Designing a minibinder against translation initiation factor IF-3

The target is translation initiation factor IF-3 from Gammaproteobacteria.

Target sequence: MFTTHNNLRQQRQRRRRPPQAPVNKYVKAQTLTVIDDNGEKLGVYSKDDALKIAEEKGLDLLQITFEKEPCVAKILDYGKHKFDQKKKQSAAKKHQKKIEQKEIKMRPNIDTGDINTKLNKIVGFIEKNANVKISVTFRGRELGNTSFGKTLLDSIIKETEDIASVLVEPKFENRTYSALLAPKKVK

Starting binder sequence: SEEEKKEEELKKLKRRYLVLRTQIFILMGNMELLGGGKYTEFEKKLEKLYDEFESKDLSLDEREKVANELEKVVNEFFPIFKKEYKEFMSQ

Modelled complex:
Amino acid sequence: MFTTHNNLRQQRQRRRRPPQAPVNKYVKAQTLTVIDDNGEKLGVYSKDDALKIAEEKGLDLLQITFEKEPCVAKILDYGKHKFDQKKKQSAAKKHQKKIEQKEIKMRPNIDTGDINTKLNKIVGFIEKNANVKISVTFRGRELGNTSFGKTLLDSIIKETEDIASVLVEPKFENRTYSALLAPKKVK
Amino acid sequence: SEEEKKEEELKKLKRRYLVLRTQIFILMGNMELLGGGKYTEFEKKLEKLYDEFESKDLSLDEREKVANELEKVVNEFFPIFKKEYKEFMSQ
């Protein structure tokens, strides 16, 4: 019963630190290469001076790069930027929902004939424009060696790389090694 | 045409190799799980053939011959493995 209490604490700590967009006062760099709202490079400014330029235009200052100063920053309407990003993400998710998804499950002790059948299905589904989740589930004493699950998935990925790309890399969760493949776009 | 026939044969061969590699990895992983020393003769034979199969310099004909030998070894070993796997899971 109280195992959920510890999980709620961890979720609450992550939620108490919402993403701080590097906008205006949250810009971390002290020197910035500023690009204006027309895409023109204005030059290198201090954070305070870049903020003044954005305020004079009635816009926001968004930091783009973070590794080496002077960092790149853009002057833009951040509310519009967020809205456009949400619209773009929603359209992409809608397109992905139209693609069929199939799952092919294998056991570590799978028979040779069944291996052939399952691999033919994987290739067939990819050729029919479906996403394919491939999973290998381990139980009991089989958990003594799960690393070949990754090797197996990596081999399948390599052998299908001409027709499929990897949406989700091989990972081990809940006694299962799994990966997700998607059909490649026409080149 | 000869080009279309050759391309179709290469596609079939690539599919066969995917199946064969998958079978080999499953066998090797499960042999390790069941206790590696039991299968030393088969492991040596399988590893040798697999190394030949993955050689860069094989012609298509040569690779198909090695693939045939790999398939024989895999098919010979799977019934033995299944019997011992069942015993292992019952311990």
């Amino acid at each position: 019963m109280f195992t959920t209490h510890n999980n709620l604490r961890q979720q609450r700590q992550r939620r108490r630190r919402p993403p701080q967009a590097p906008v205006n006062k949250y810009v971390k760099a002290q020197t910035l290469t500023v690009i204006d709202d027309n895409g023109e490079k204005l030059g290198v400014y201090s954070k305070d001076d870049a903020l003044k330029i954005a305020e004079e235009k009635g816009l926001d200052l968004l930091q783009i790069t973070f590794e080496k100063e002077p960092c790149v920053a853009k002057i833009l309407d951040y509310g519009k930027h967020k809205f456009d990003q949400k619209k773009k993400q929603s359209a992409a998710k809608k397109h992905q929902k139209k693609i069929e998804q199939k799952e092919i499950k294998m056991r570590p002790n799978i028979d040779t004939g069944d291996i052939n059948t399952k691999l033919n299905k994987i290739v067939g589904f990819i050729e029919k424009n479906a996403n394919v989740k491939i999973s290998v589930t381990f139980r009991g004493r089989e958990l003594g060696n799960t690393s070949f699950g990754k090797t197996l998935l990596d081999s399948i990925i390599k052998e299908t790389e001409d027709i499929a790309s990897v949406l989700v890399e091989p990972k081990f969760e809940n006694r299962t090694y799994s990966a997700l493949l998607a059909p490649k776009k026409v080149k | 045409s000869e080009e279309e026939k050759k391309e179709e044969e290469l596609k079939k061969l690539k599919r066969r190799y995917l199946v064969l590699r998958t079978q080999i990895f499953i066998l090797m992983g499960n042999m390790e799980l069941l206790g590696g020393g039991k299968y030393t003769e088969f492991e040596k034979k399988l590893e040798k053939l697999y190394d030949e199969f993955e050689s860069k310099d094989l012609s298509l004909d040569e690779r198909e011959k090695v693939a045939n030998e790999l398939e024989k070894v895999v098919n010979e070993f799977f019934p033995i493995f299944k019997k011992e796997y069942k015993e292992f899971m019952s311990q």

All structures and outcomes here are computed rather than measured, with each effect inferred by comparing predicted interfaces.

1. Is the K14R, R15W, I26W mutant predicted to bind more tightly or more loosely than its parent, the starting design? Prediction: Much more loosely. In the parent's first helix, K14 forms a salt bridge with target D162, R15 pairs with target E127 and hydrogen-bonds to N120, and I26 rests against target I110, I115 and L152. The mutant cannot be placed reliably on the target. Lost charge pairing at 15 or crowding at 26 could be responsible, but the mutations are not tested separately.

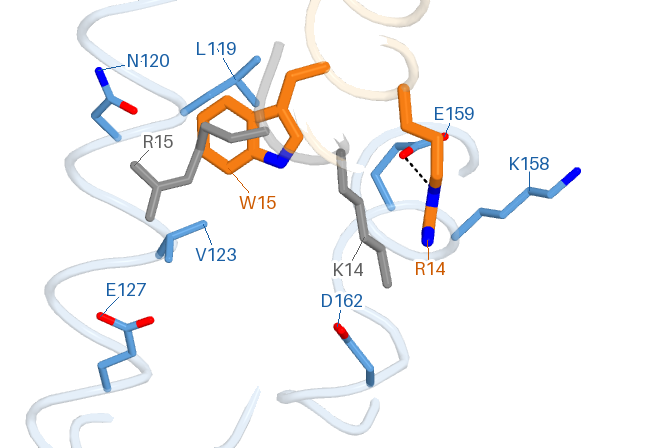
R15W and K14R, with old side chains in gray, new ones in orange, and target residues including N120, E127 and D162 in blue. Only one of the repeated predictions is pictured each time, with dashes for its possible hydrogen bonds; the discussion ignores those that don't recur across predictions.

2. Up, down or flat: where does modelled binding go after F78W? Prediction: Up, by a lot. F78, in the binder's third helix, lies against target D111 and T112. Tryptophan keeps both contacts and also reaches target I115, suggesting that its larger ring covers this patch more fully. The first helix adjusts too, with T22 replacing F25 against target S155. This mutant becomes the parent.

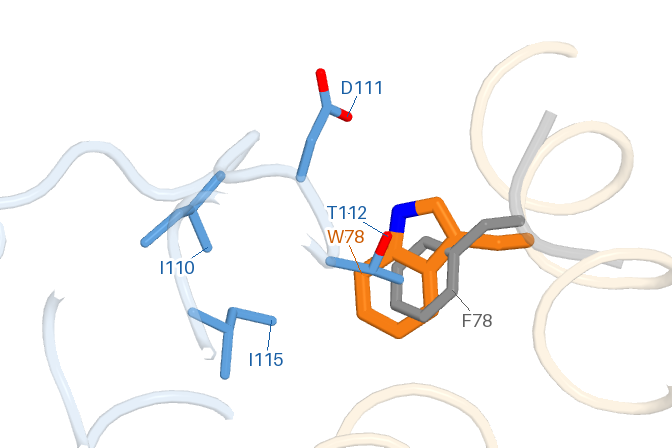
F78W beside target I110, D111, T112 and I115, with the old binder laid onto the new pose.

3. Are V19I and K82Q expected to let the binder engage the target more strongly? Prediction: Yes, more strongly. In the first helix, residue 19 stays on target L119 and trades N116 for N120. In the third, Q82 gives up lysine's salt bridge to target D111, keeps a hydrogen bond to the N109 backbone and adds one to the I110 backbone. A neutral amide, able to donate and accept hydrogen bonds, may suit this loop. Binder W78 also gains a hydrogen bond to the target's I110 backbone, and binder Y85 to target E142. Either mutation could drive the gain, and both are carried forward.

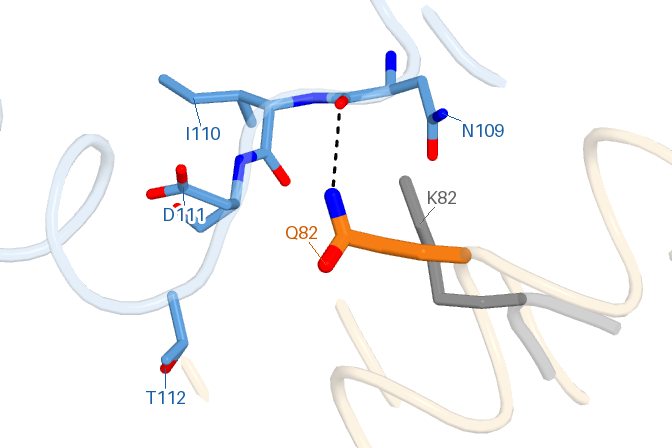
K82Q with target N109, I110, D111 and T112.

4. True or false: the R21Q, Q23N mutant is predicted to bind less tightly than the parent? Prediction: True, much less tightly. In the parent's first helix, R21 forms a salt bridge with target E159, while Q23 only grazes target T112, I115, N116 and L119. The mutations remove a charge and shorten an already marginal side chain, but no dependable complex emerges to show which matters. The parent stays.

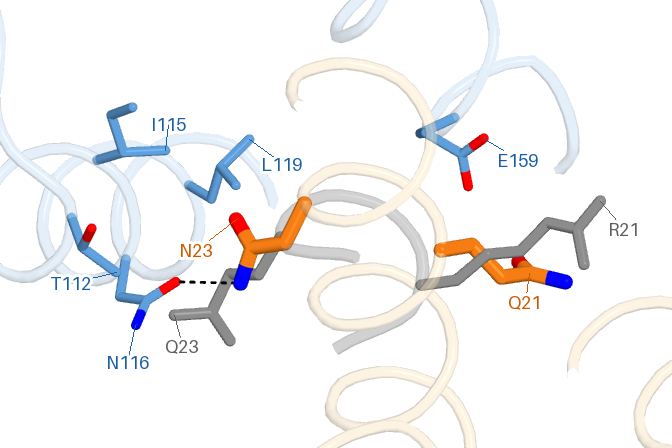
Q23N and R21Q with target T112, I115, N116, L119 and E159.

5. Does L34N make the modelled binding tighter or looser? Prediction: Much looser. L34, in the binder's first helix, leans on target F148. Asparagine still touches that ring and adds hydrogen bonds to target N145 and S147, but binder L33 and M89 both lose contact with F148. The new polar bonds apparently cannot repay the loss of nonpolar cover around the ring, and L34 is retained.

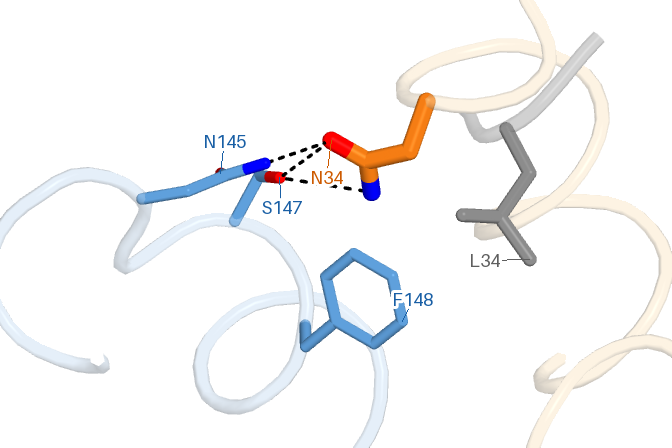
L34N with target N145, S147 and F148.

6. Is predicted binding up, down or flat after I26Q? Prediction: Sharply down. The parent's I26 sits in the first helix against target I115 and L152, both hydrophobic. The mutant has no trustworthy placement, so its contacts are unknown, but burying a polar amide between these side chains is probably costly. The parent keeps I26.

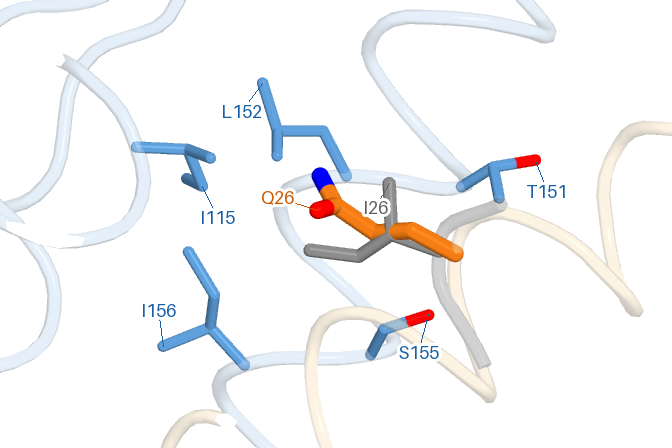
I26Q laid onto the earlier design's pose, with target I115, T151, L152, S155 and I156.

7. Will Q23L and I26V strengthen the binder's computed hold on the target? Prediction: No, they weaken it greatly. In the first helix, L23 settles against target T112 and I115, which glutamine only brushed, while the shorter V26 keeps target L152 but loses I115. Binder W78 also loses its hydrogen bond to the target's I110 backbone and its contact with D111. That disturbance may outweigh the closer fit at 23, though neither mutation can be blamed alone. Both are dropped.

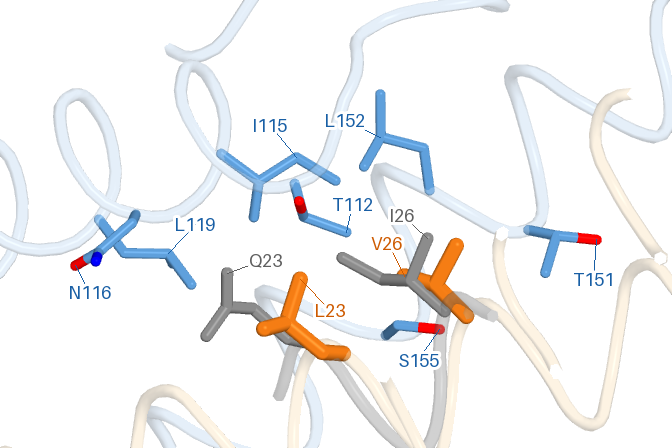
I26V and Q23L with target residues including T112, I115 and L152.

8. True or false: S90A is expected to loosen binding? Prediction: False; binding is roughly equal. Residue 90, near the end of the binder's third helix, hydrogen-bonds to target R141 through its own backbone. Alanine makes the same bond, which likely explains why the serine hydroxyl is dispensable. The parent is unchanged.

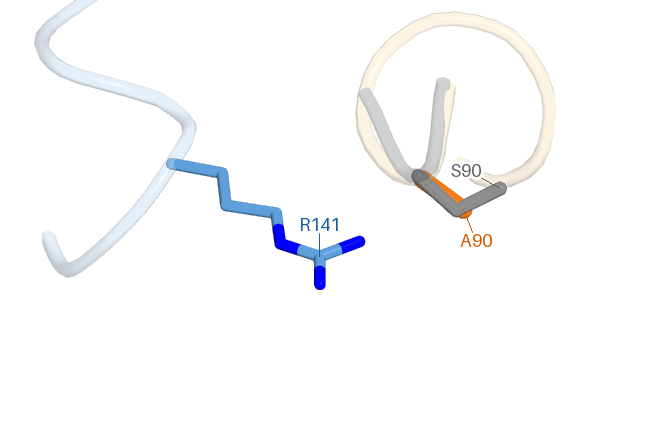
S90A with target R141.

9. Would you expect the R21Y, Q23M, L33K mutant to bind more tightly or more loosely than the parent? Prediction: More tightly. All three lie in the first helix. Y21 gives up the salt bridge with target E159 and hardly reaches it. M23 lies against target I115, N116 and L119, where glutamine made only glancing contact. K33 keeps leucine's contacts with target S147 and F148 and adds a hydrogen bond to T151. Nearby, binder N30 gains a hydrogen bond to the target's F148 backbone, while binder I26 loses target I115. Flexible methionine may fill a nonpolar gap, and lysine offers a greasy stem with a polar tip, but the credit cannot be divided. All three pass into the new parent.

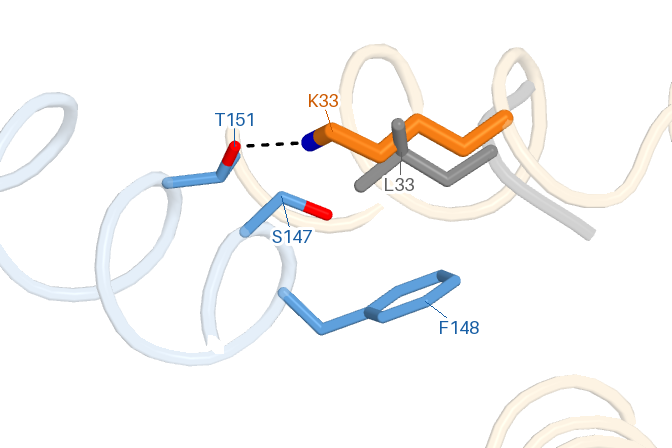
L33K with target S147, F148 and T151.

10. Up, down or flat: what happens to computed binding with I19Y and I26Y? Prediction: Far down. In the first helix, residue 19 leaves target L119 and N120 for T112, I115 and N116. Y26 keeps target L152, adds T151, and hydrogen-bonds to the P108 backbone. Meanwhile binder R15 loses its hydrogen bond to the target's N120 backbone, and binder M23 loses target N116. The bulky rings seem to push the helix out of its earlier fit despite making new contacts. Neither is kept.

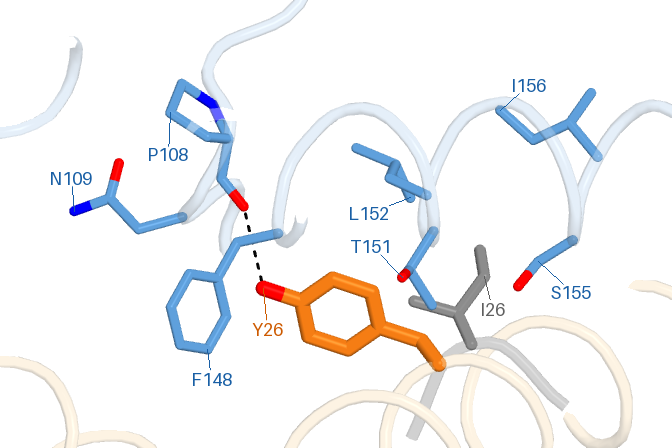
I26Y with target residues including P108, T151, L152 and S155.

11. Is I19V predicted to let the binder engage the target more strongly? Prediction: No, less strongly. This restores the starting residue at a first-helix position, and valine touches target L119 and N120 just as isoleucine does. Farther off, binder F81 loses target F148 and binder F88 gains target N145. The local contacts do not explain the decline, although isoleucine's extra carbon may give a snugger fit. I19 stays.

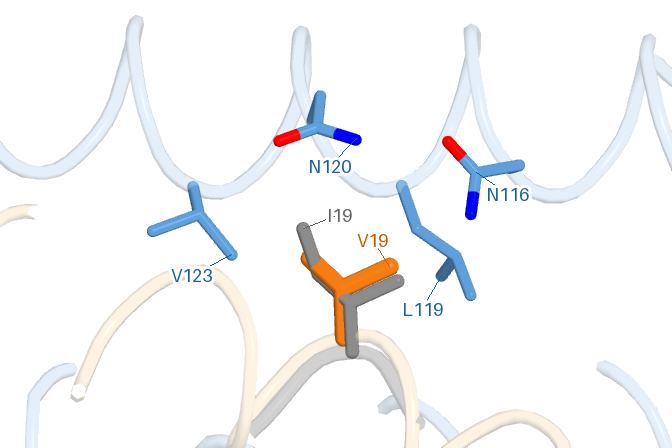
I19V with target N116, L119, N120 and V123.

12. True or false: the W78A, M89Y mutant is modelled as binding less tightly than the parent? Prediction: True, and by a wide margin. In the parent's third helix, W78 covers target D111, T112 and I115 and bonds to the I110 backbone, while M89 meets target E142, N145 and F148. The mutant's position on the target is uncertain. Removing the indole is a plausible cause, given the earlier gain from F78W, but a rigid tyrosine at 89 may also fit poorly. The parent stands.

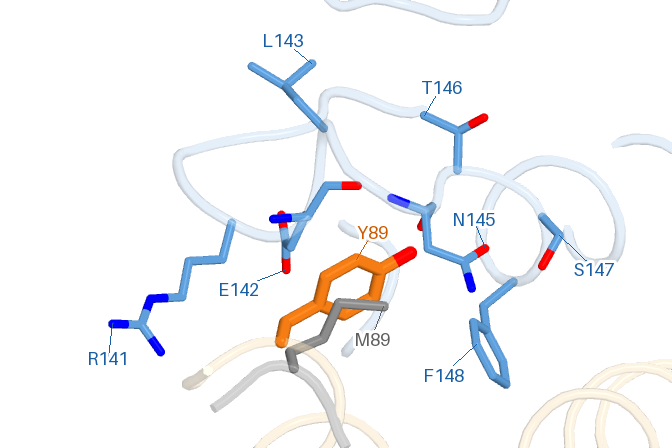
M89Y laid onto the earlier design's pose, with target residues including E142, N145 and F148.

13. Does the F88N mutant have tighter or looser predicted binding than the parent? Prediction: Far looser. F88, in the third helix, rests against target F148, whereas asparagine merely skims target N145. Binder M89 also loses F148, and binder Y85 loses its hydrogen bond to target E142. The aromatic contact may therefore steady this whole end of the helix. F88 is retained.

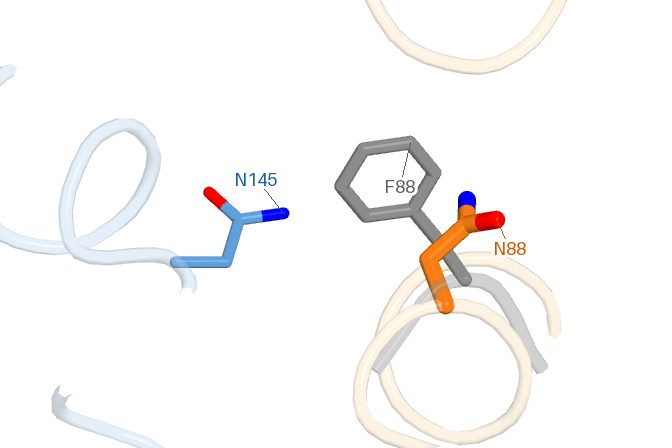
F88N near target N145, with the old binder laid onto the new pose.

14. Is expected binding up, down or flat after S1G and N30I? Prediction: Steeply down. S1, at the binder's tip, has no lasting contact with the target. N30, in the first helix, touches target F148 and T151 and hydrogen-bonds to the F148 backbone, which an isoleucine side chain cannot do. That makes N30I the likelier cause, though it is not tested alone and the mutant yields no reliable complex. Neither mutation is adopted.

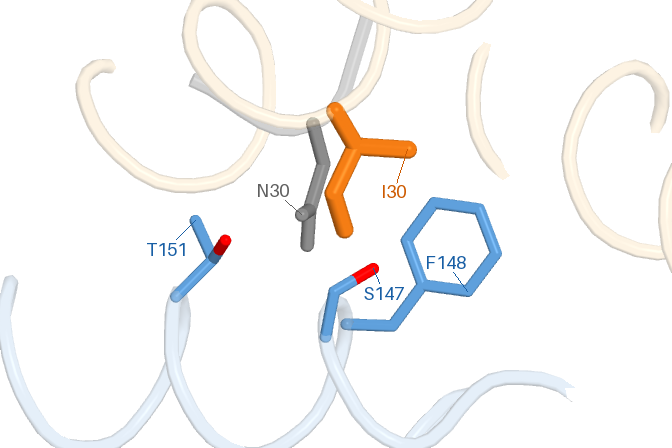
N30I with target S147, F148 and T151.

15. Will M23A, F25L and Y85F give stronger modelled binding? Prediction: No, much weaker. In the parent's first helix, M23 contacts target I115, N116 and L119, and F25 contacts target E159. In the third, Y85 nestles among target P108, N109, E142 and F148 and hydrogen-bonds to E142. Each mutation trims a side chain, removing either nonpolar bulk or a hydroxyl. Any of these losses could matter, and the mutant cannot be positioned with confidence. The parent remains.

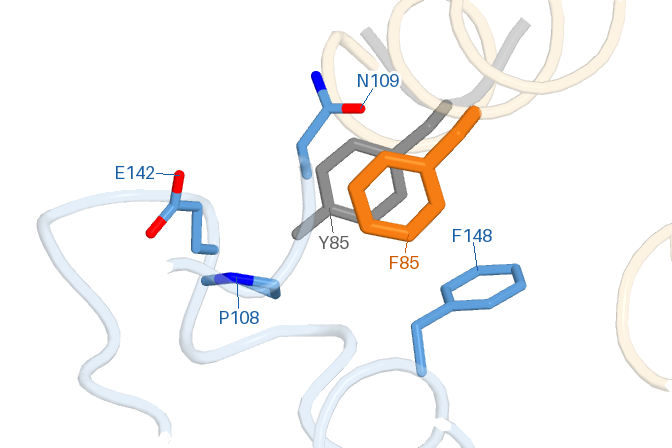
Y85F with target P108, N109, E142 and F148.

16. True or false: F88S is predicted to weaken binding? Prediction: True, greatly. Serine exchanges this third-helix position's contact with target F148 for a hydrogen bond to target N145. Binder N30 and Y85 also lose their hydrogen bonds, to the target's F148 backbone and E142 respectively. As with asparagine, a small polar side chain seems a poor substitute for the ring, so F88 stays.

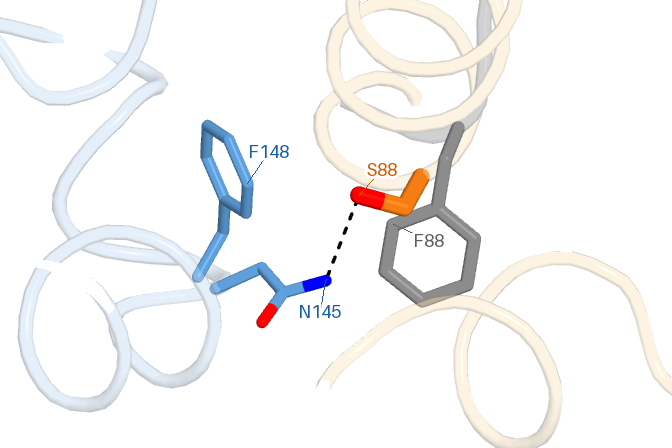
F88S with target N145 and F148.

The best design overall is mutant 9, which carries V19I, R21Y, Q23M, L33K, F78W and K82Q and is predicted to bind far more tightly than the starting design.

Final binder sequence: SEEEKKEEELKKLKRRYLILYTMIFILMGNMEKLGGGKYTEFEKKLEKLYDEFESKDLSLDEREKVANELEKVVNEFWPIFQKEYKEFMSQ

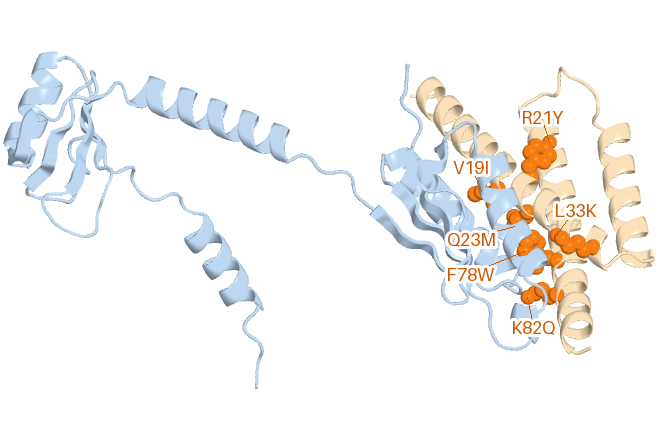
The whole final complex, with the target in pale blue, the binder in pale orange and side chains that differ from the start as orange spheres.

Against this target, the predictions favor medium-sized nonpolar side chains along the binder's first helix: I19, M23 and I26, facing target I115, L119 and L152. In the third helix they favor a large aromatic, W78, beside target I110 to I115. Around target F148 they favor hydrophobic cover, especially from binder L34 and F88.

The favored design adds polar links from binder R15 to target E127, N30 to the F148 backbone, K33 to T151, Q82 to the N109 and I110 backbone, and Y85 to E142. Evidence for these, and for M23, comes only from combined mutations and is less certain. The predictions argue against polar replacements at binder positions 26, 34 and 88, even where a new hydrogen bond forms, against shortening I19, and against placing bulky rings at 19 and 26 together.